# A nanobody against a Burkholderiales DUF995 protein

The target is a DUF995 domain-containing protein from Burkholderiales, possibly a single domain of it, and the binder is a nanobody (VHH). Residues are numbered sequentially along each chain, without an antibody numbering scheme.

Target sequence: MKKLIATGLLAGAAFGALAQTAAPAQNFPDGAVAPTAADIRGRLAGKIFTVKLADGGNWRWEYRDDGYFFFNSGGFKDSGKWRTEDGRLCHNGRKVGDSCNSVMEHSNTLHMKRDSGEIVKFEPQ

Starting nanobody: QVQLVETGGGLVQPGGSLRLSCTASGFDFSYFEMTWYRQAPGKQRELVAVISRNGNRANYTDSVRGRFTISRDNTKNMVYLQMNSLKPEDTAVYYCNVLDFKSWGQGTQVTVSS

In silico complex, binder last:
Amino acid sequence: MKKLIATGLLAGAAFGALAQTAAPAQNFPDGAVAPTAADIRGRLAGKIFTVKLADGGNWRWEYRDDGYFFFNSGGFKDSGKWRTEDGRLCHNGRKVGDSCNSVMEHSNTLHMKRDSGEIVKFEPQ
Amino acid sequence: QVQLVETGGGLVQPGGSLRLSCTASGFDFSYFEMTWYRQAPGKQRELVAVISRNGNRANYTDSVRGRFTISRDNTKNMVYLQMNSLKPEDTAVYYCNVLDFKSWGQGTQVTVSS
């Protein structure tokens, strides 16, 4: 587990002393469950998703049932192979190489934890 | 195609300061959150700091909060880590990266000893 421990933003009169506060780390929603590798594959294969980031960015992920993915962040594109493990979604991109993230299901939606601790959602298109 | 080059490491006494630099290429730098990680001998690489795309928000691991400052210059495709009040436990190889990317540069060695 990555240990980014965020201190909440303090909205005080002393702006200079607290300028370095950061957003808190997120937890998966209460009641979220770890999906199997097959559950993750069944949810993603053959579909396109939007992921909205806390800083206003957007990711577009396309997952093909032949094992390829396509990624677009608006300023960077990658593609490669994707695979699943119980509770994990992995991508081996041509540009960025292999990477895996923890995922959980909640309310029929796949949630993924970024290395920063931010939780993001795969929203179908 | 993603390339990350870290510089600025060195040997420093406890309580000293260093400023690390990272030059990034192979992607549109301003579209990504950037990070610093470190790896001490015998330990796993750990996230130290993360900075938002436009540089207006940062987050730090507890052991460096208040001592380290991450910053970026989107016109130069550079990320920086200002390290103040250095302690022996800060000794590590420091790496920059795009948040969530697992392609690593060679890093830069920081050694804090008396």
């Amino acid at each position: 587990m990555k240990k980014l421990i965020a201190t909440g933003l303090l909205a005080g009169a002393a702006f200079g002393a607290l300028a370095q506060t950061a957003a808190p780390a997120q937890n998966f929603p209460d009641g979220a469950v770890a999906p199997t590798a097959a559950d993750i594959r069944g949810r993603l294969a053959g579909k396109i998703f939007t992921v909205k980031l806390a800083d206003g960015g957007n990711w577009r992920w396309e997952y093909r049932d032949d094992g390829y993915f396509f990624f677009n962040s608006g300023g960077f594109k990658d593609s490669g192979k994707w695979r699943t493990e119980d509770g994990r979604l992995c991508h081996n991109g041509r540009k960025v190489g292999d990477s895996c993230n923890s995922v959980m299901e909640h309310s029929n939606t796949l949630h993924m934890k970024r290395d920063s601790g931010e939780i993001v959602k795969f929203e179908p298109q | 195609q993603v390339q990350l080059v870290e510089t600025g490491g060195g040997l420093v006494q406890p309580g000293g300061s260093l400023r690390l630099s990272c030059t990034a290429s192979g992607f549109d730098f301003s579209y990504f959150e950037m990070t610093w990680y470190r790896q001490a001998p015998g330990k796993q690489r750990e996230l130290v700091a993360v900075i938002s795309r436009n540089g207006n928000r940062a987050n730090y691991t507890d052991s460096v909060r208040g001592r380290f400052t991450i910053s970026r210059d989107n016109t130069k495709n550079m990320v920086y880590l200002q390290m103040n009040s250095l302690k022996p436990e800060d000794t590590a190889v420091y790496y920059c990266n795009v948040l969530d990317f697992k392609s690593w540069g060679q890093g830069t060695q920081v050694t804090v000893s008396s």

In the starting design, CDR1 lies over the target's S73 to F76 segment, while CDR2 reaches the target's D55. CDR3 spans a hydrophobic patch, target F76 and V96, and a polar stretch, target R114 to S116. Framework residues touch the target's N-terminal region.

All structures and binding outcomes here are predictions drawn from modeled interfaces, not measurements. Each variant is built on, and compared with, the best design so far, called the reference. Swaps always refer to the nanobody.

## CDR3 and CDR1 over the target's strands

F101G is strongly disfavored by the calculation. In the reference, this CDR3 phenylalanine rests against the target's F76 and V96, and with glycine the nanobody has no reliable placement. Glycine removes the ring and loosens the backbone, so the loop probably loses a hydrophobic anchor.

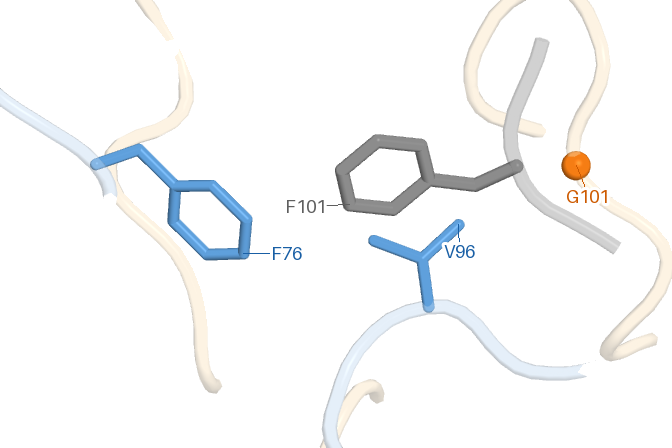
F101G beside target F76 and V96, with the old side chain in gray, the new one in orange and target residues in blue. Here and below, any dashes link polar atoms that lie close in one sampled model; a bond that most other predictions lack is treated as absent in the text.

Y31N + E33W is predicted to impair binding severely. The nanobody's Y31 had covered target G74 and G75, while its E33 formed a salt bridge with target R114. The variant, which cannot be positioned with confidence, gives up both a broad ring and a charge partner. Either swap could be responsible.

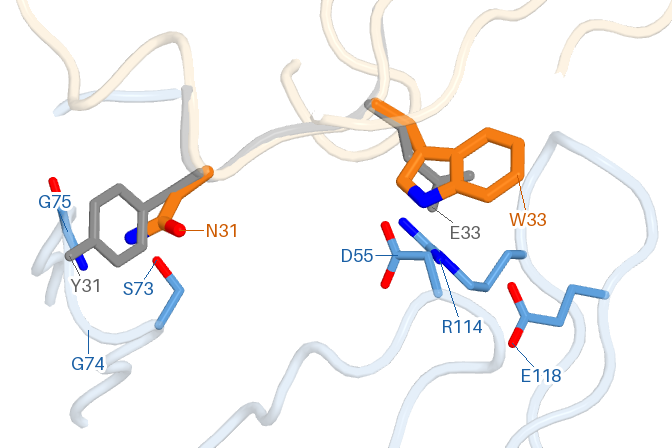
Y31N + E33W laid onto the earlier pose, near target D55, S73 to G75, R114 and E118.

With L99W, predicted binding falls sharply. The CDR3 leucine fits along target R114, D115 and S116, whereas tryptophan leaves the binding mode uncertain. Both side chains are hydrophobic, so the larger, rigid indole may simply be the wrong shape for this space.

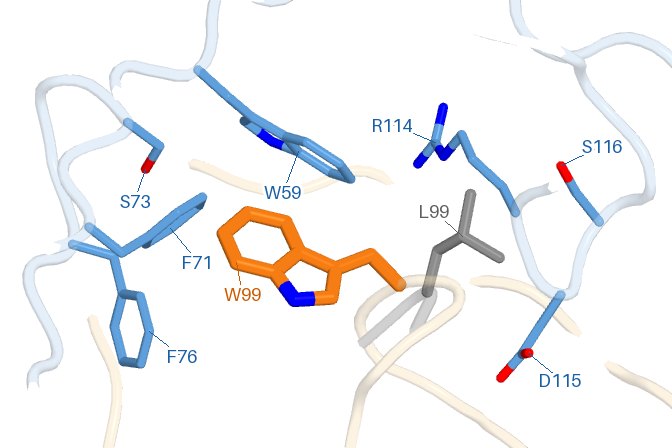
L99W with target R114 to S116 and the aromatic residues W59, F71 and F76.

## CDR1 and the CDR2 rim

G26W + A58I is favored by the calculation and becomes the reference. The original G26 only grazed target F76, and A58 grazed target Q20 to A22. Neither replacement holds a steady contact, but the nanobody shifts. Its V2 leaves target F76 and forms a backbone hydrogen bond with target K95, its F27 reaches target V96, and its Y31 reaches target F76, while its D28 releases target G75. The gain may come from this reseating, and it cannot be assigned to either swap alone.

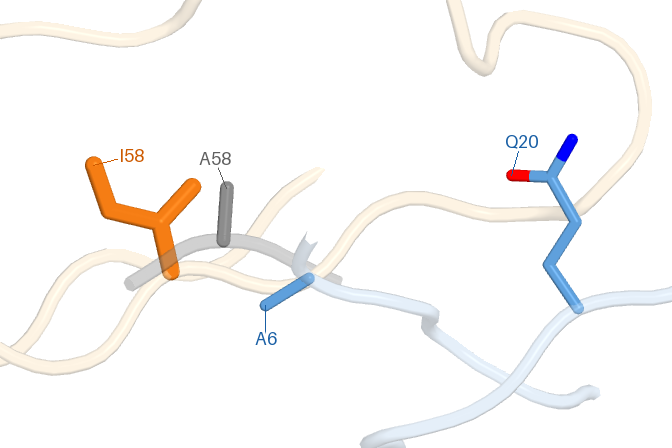
The A58I swap of G26W + A58I, with target A6 and Q20.

Y31R is predicted to impair binding greatly. The tyrosine now spreads across target G74, G75 and F76, whereas arginine keeps only G74, hydrogen bonding to its backbone. The pose moves, and the nanobody's F27 loses target V96. Glycines leave their backbone exposed, a surface that a flat ring probably covers better than a flexible, charged chain.

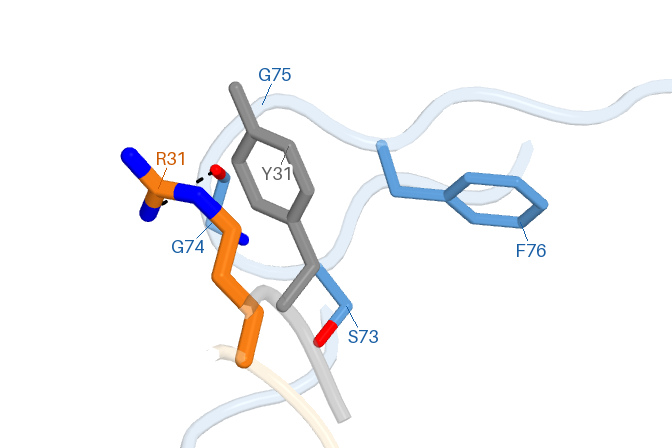
Y31R against target S73, G74, G75 and F76.

## The charged patch and its surroundings

The calculation heavily disfavors D100S. This CDR3 aspartate forms a salt bridge with target R114 and a hydrogen bond to the backbone of target D115. Serine is neutral and shorter, and no dependable complex emerges. The aspartate's interactions apparently outweigh any repulsion from the nearby D115 side chain.

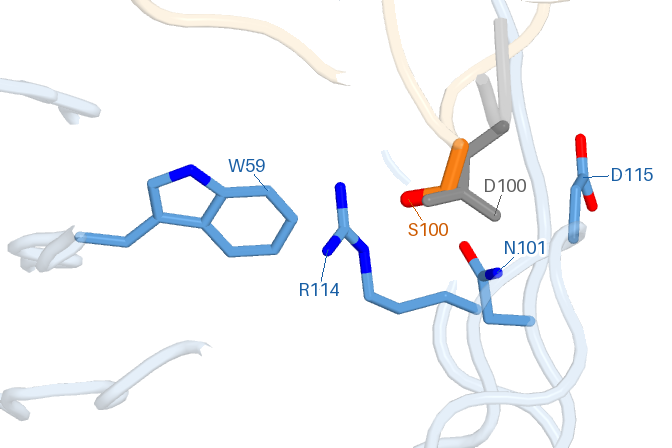
D100S among target W59, N101, R114 and D115.

S52G + N59R leaves predicted binding about the same, so the reference stands. The nanobody's S52 only brushed target D55, and glycine makes no lasting contact. At position 59, faint contact with target A23 and P24 gives way to equally faint contact with A23 and S116 as the pose shifts. These CDR2 positions seem to carry little load here.

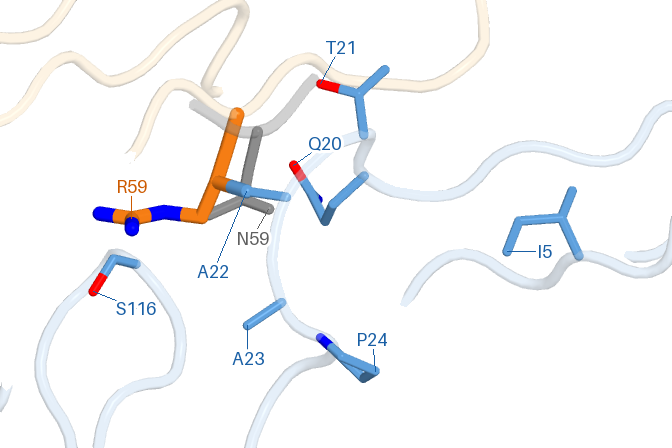
The N59R swap of S52G + N59R, near target I5, Q20 to P24 and S116.

Y31T is strongly disfavored by the calculation. Threonine hydrogen bonds to target S73 and touches G75, but it gives up the tyrosine's hold on G74 and F76. The nanobody again shifts, parting its F27 from target V96. As with arginine, a new hydrogen bond does not appear to repay the lost aromatic surface.

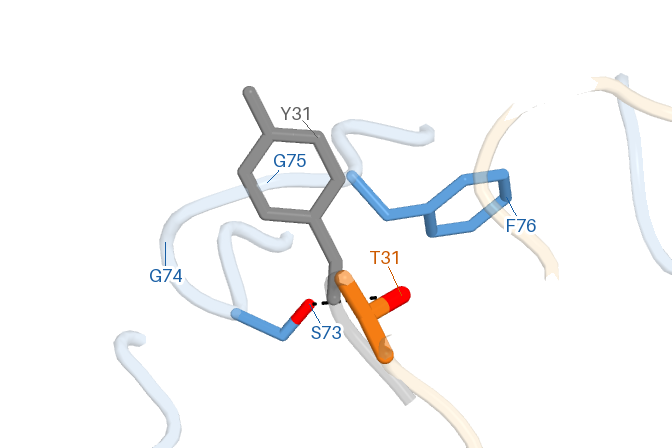
Y31T beside the target segment from S73 to F76.

For S52Y, the calculation shows no clear preference. Tyrosine lies against target D55, which serine scarcely reached, and the nanobody's Q1 gains a backbone hydrogen bond with target R94. The added contacts bring no evident benefit, perhaps because a charged aspartate is a poor packing partner for a ring. The swap is not kept.

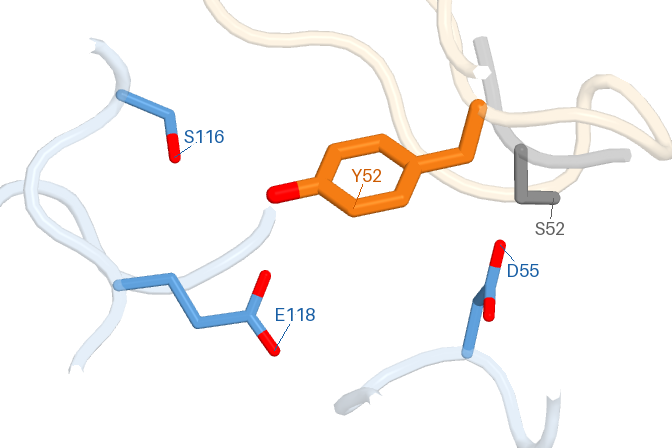
S52Y with target D55, S116 and E118.

## Aromatic contacts and the CDR3 aspartate

F27Y + D100N is predicted to impair binding badly. The nanobody's F27 sat against target F76 and V96, and its D100 paired with target R114. The variant, whose placement is unresolved, adds a hydroxyl at a hydrophobic patch and removes a charge. The lost charge would fit the D100S result, but the two effects are not separated.

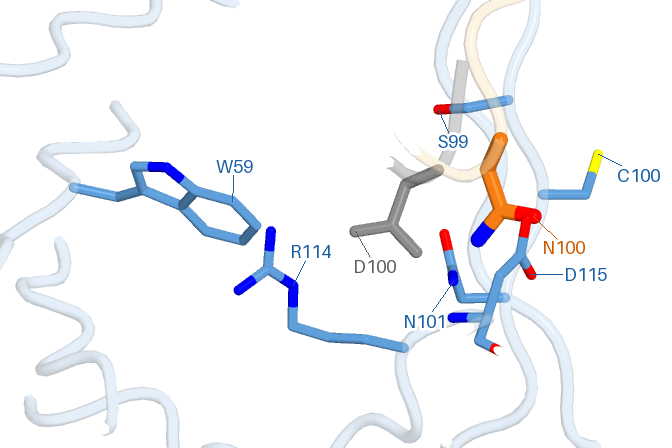
The D100N swap of F27Y + D100N, laid onto the earlier pose near target W59, N101, R114 and D115.

I58A + F101L is also disfavored by a wide margin. The nanobody's I58 had no steady partner, while its F101 leaned on target V96, and the variant yields no trustworthy pose. Leucine may be an inadequate substitute for the ring, in keeping with F101G. However, restoring alanine at position 58 could also undo part of the earlier gain.

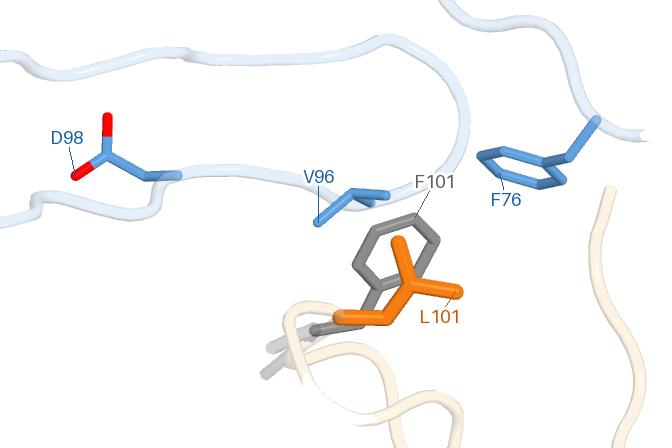
The F101L swap of I58A + F101L, with target F76, V96 and D98.

Y31S brings a large predicted loss of binding. Serine only skims target S73, G75 and F76, in place of the tyrosine's broad contact. Gains elsewhere, including nanobody F32 against target F71, do not compensate. Arginine, threonine and serine all cost the nanobody's F27 its contact with target V96, which suggests that the Y31 ring also helps seat the rest of CDR1.

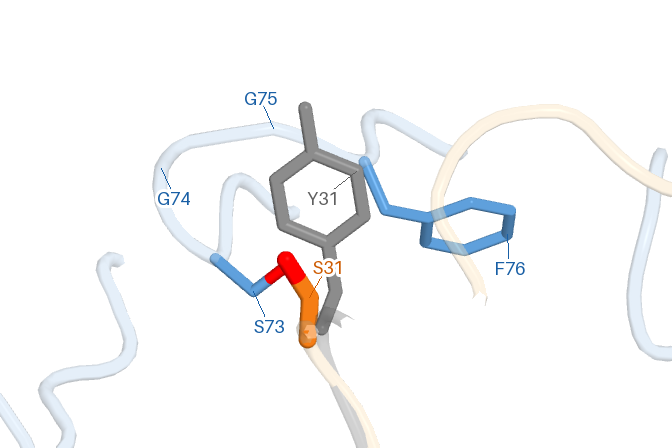
Y31S facing target S73, G74, G75 and F76.

The calculation strongly disfavors D100Q. Glutamine can form hydrogen bonds, but it is longer than aspartate and cannot reproduce the salt bridge to target R114. The nanobody finds no well-defined position. Every neutral replacement so far has fared this way, pointing to the carboxylate as the likely requirement.

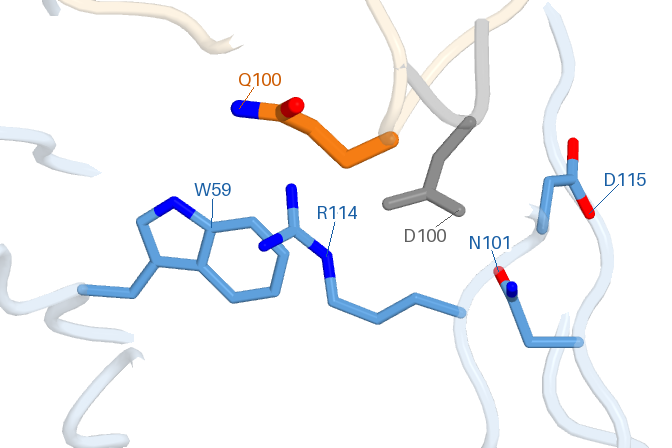
D100Q laid onto the earlier pose, with target W59, N101, R114 and D115.

Combining L99W + D100S is predicted to impair binding severely, as each swap did alone. Both original residues engage target R114 and D115, and without them the modeled complex is unreliable. There is no sign that shrinking one side chain makes useful room for enlarging its neighbor.

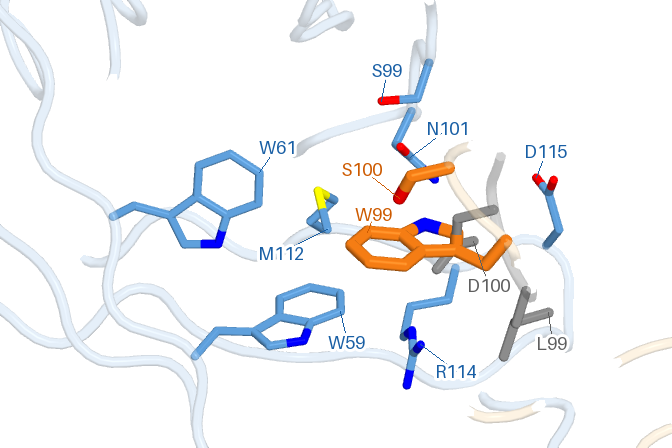
L99W + D100S laid onto the earlier pose, near target W59, W61, M112, R114 and D115.

## The CDR2 edge and the length of CDR3

N59D makes little difference to predicted binding and is not carried forward. The asparagine lay just within reach of target A23 and P24, while the aspartate meets target M1 in a shifted pose. Variants carrying either charge at this position come out level with the reference, suggesting that it has no fixed electrostatic partner.

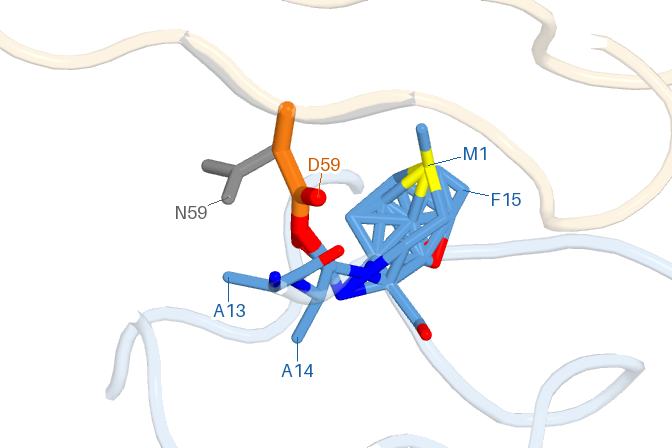
N59D with the old binder laid onto the new pose, near target M1, A13, A14 and F15.

L99V is heavily disfavored by the calculation. Leucine's fit along target R114 to S116 gives way to an uncertain pose. Valine is shorter and branches nearer the backbone, so it may fail to fill the site. Since the larger tryptophan also fares poorly, the position seems to select for shape as well as hydrophobicity.

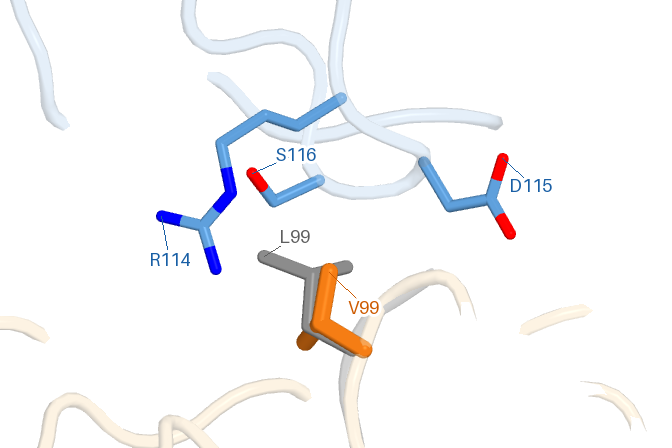
L99V next to target R114, D115 and S116.

K102P is predicted to improve binding greatly and becomes the reference. The lysine had a salt bridge with target D115 and a backbone hydrogen bond with target D98. Proline surrenders both and only lightly touches target D98, S99 and D115. Elsewhere, nanobody D100 settles against target W59, nanobody F32 against target F71, and nanobody N59 against target T21. The proline's own contacts do not explain the gain. Its ring restricts the backbone and may hold the short CDR3 in a shape that lets other residues fit more closely.

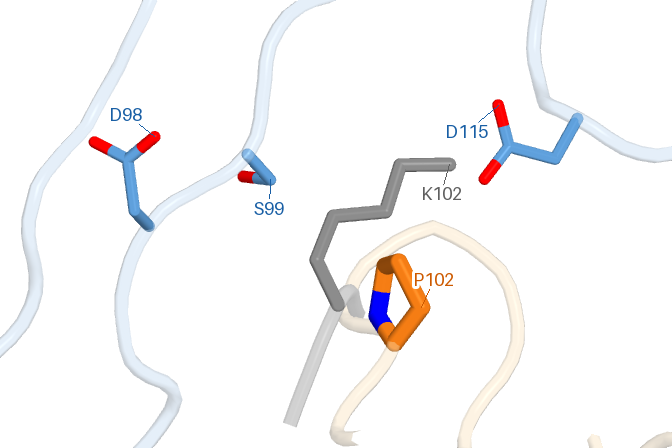
K102P with target D98, S99 and D115.

## The two ends of CDR1

E33D is predicted to impair binding sharply. Aspartate retains the salt bridge with target R114, but loses the glutamate's packing against target D55 while staying near that negative charge. The nanobody's S52 and R53 also lose contacts with target D55, and its N59 leaves target T21, despite some gains in CDR3. The shorter side chain may reach the arginine only at the expense of CDR2's fit.

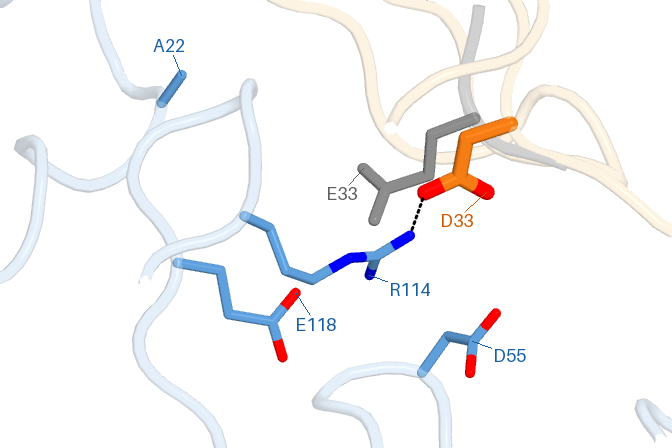
E33D among target A22, D55, R114 and E118.

W26E is disfavored by the calculation. In the current reference the tryptophan lies against target K95, whereas glutamate finds no steady partner despite its complementary charge. The pose shifts, breaking the contacts of nanobody R53's backbone with target D55 and of nanobody N59 with target T21. The lysine's long hydrocarbon stem probably suits an indole better than a mobile carboxylate.

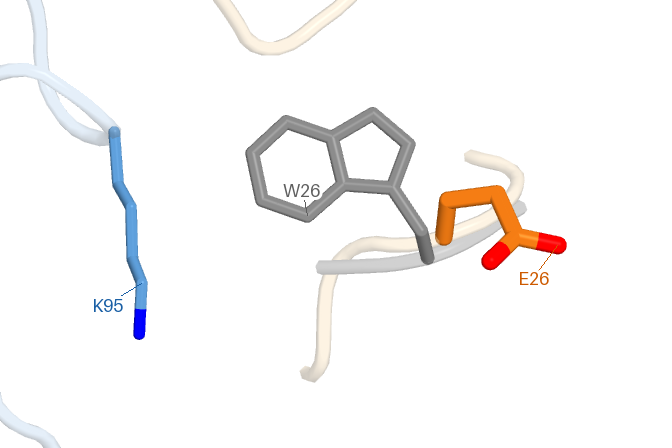
W26E beside target K95.

## The interface as a whole

The best design carries G26W + A58I + K102P. It is strongly favored over the starting nanobody by the calculation, and its interface is modeled with confidence.

Final nanobody: QVQLVETGGGLVQPGGSLRLSCTASWFDFSYFEMTWYRQAPGKQRELVAVISRNGNRINYTDSVRGRFTISRDNTKNMVYLQMNSLKPEDTAVYYCNVLDFPSWGQGTQVTVSS

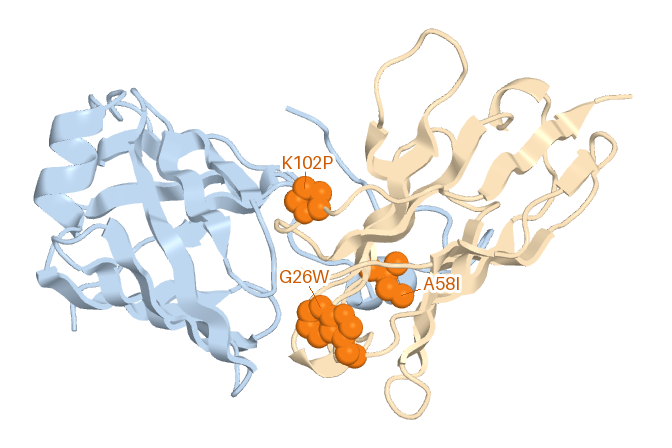
The final complex, with the target in pale blue, the nanobody in pale orange and side chains that differ from the start as orange spheres.

## What this target wants

The predictions favor aromatic cover on one side of the site. Nanobody Y31 spans target G74 to F76, and nanobody F101 sits among target W61, F71 and V96. The nanobody's F27 and F32 extend this cluster, although neither was swapped alone. At its edge, tryptophan at position 26 is preferred to glutamate against target K95.

Around target R114, the predictions favor carboxylates with the right reach: glutamate at nanobody position 33 and aspartate at position 100. Beside them, position 99 prefers leucine, and proline at position 102 is favored over a salt-bridging lysine, possibly because it shapes CDR3. Positions 52 and 59 appear tolerant, and the separate contribution of I58 is unknown.

The swaps to avoid, by these predictions, are those that remove the ring at nanobody position 31 or 101, neutralize D100, shorten E33 or resize L99. An added hydrogen bond or a plausible charge pair is not enough if the surrounding loops fit less well.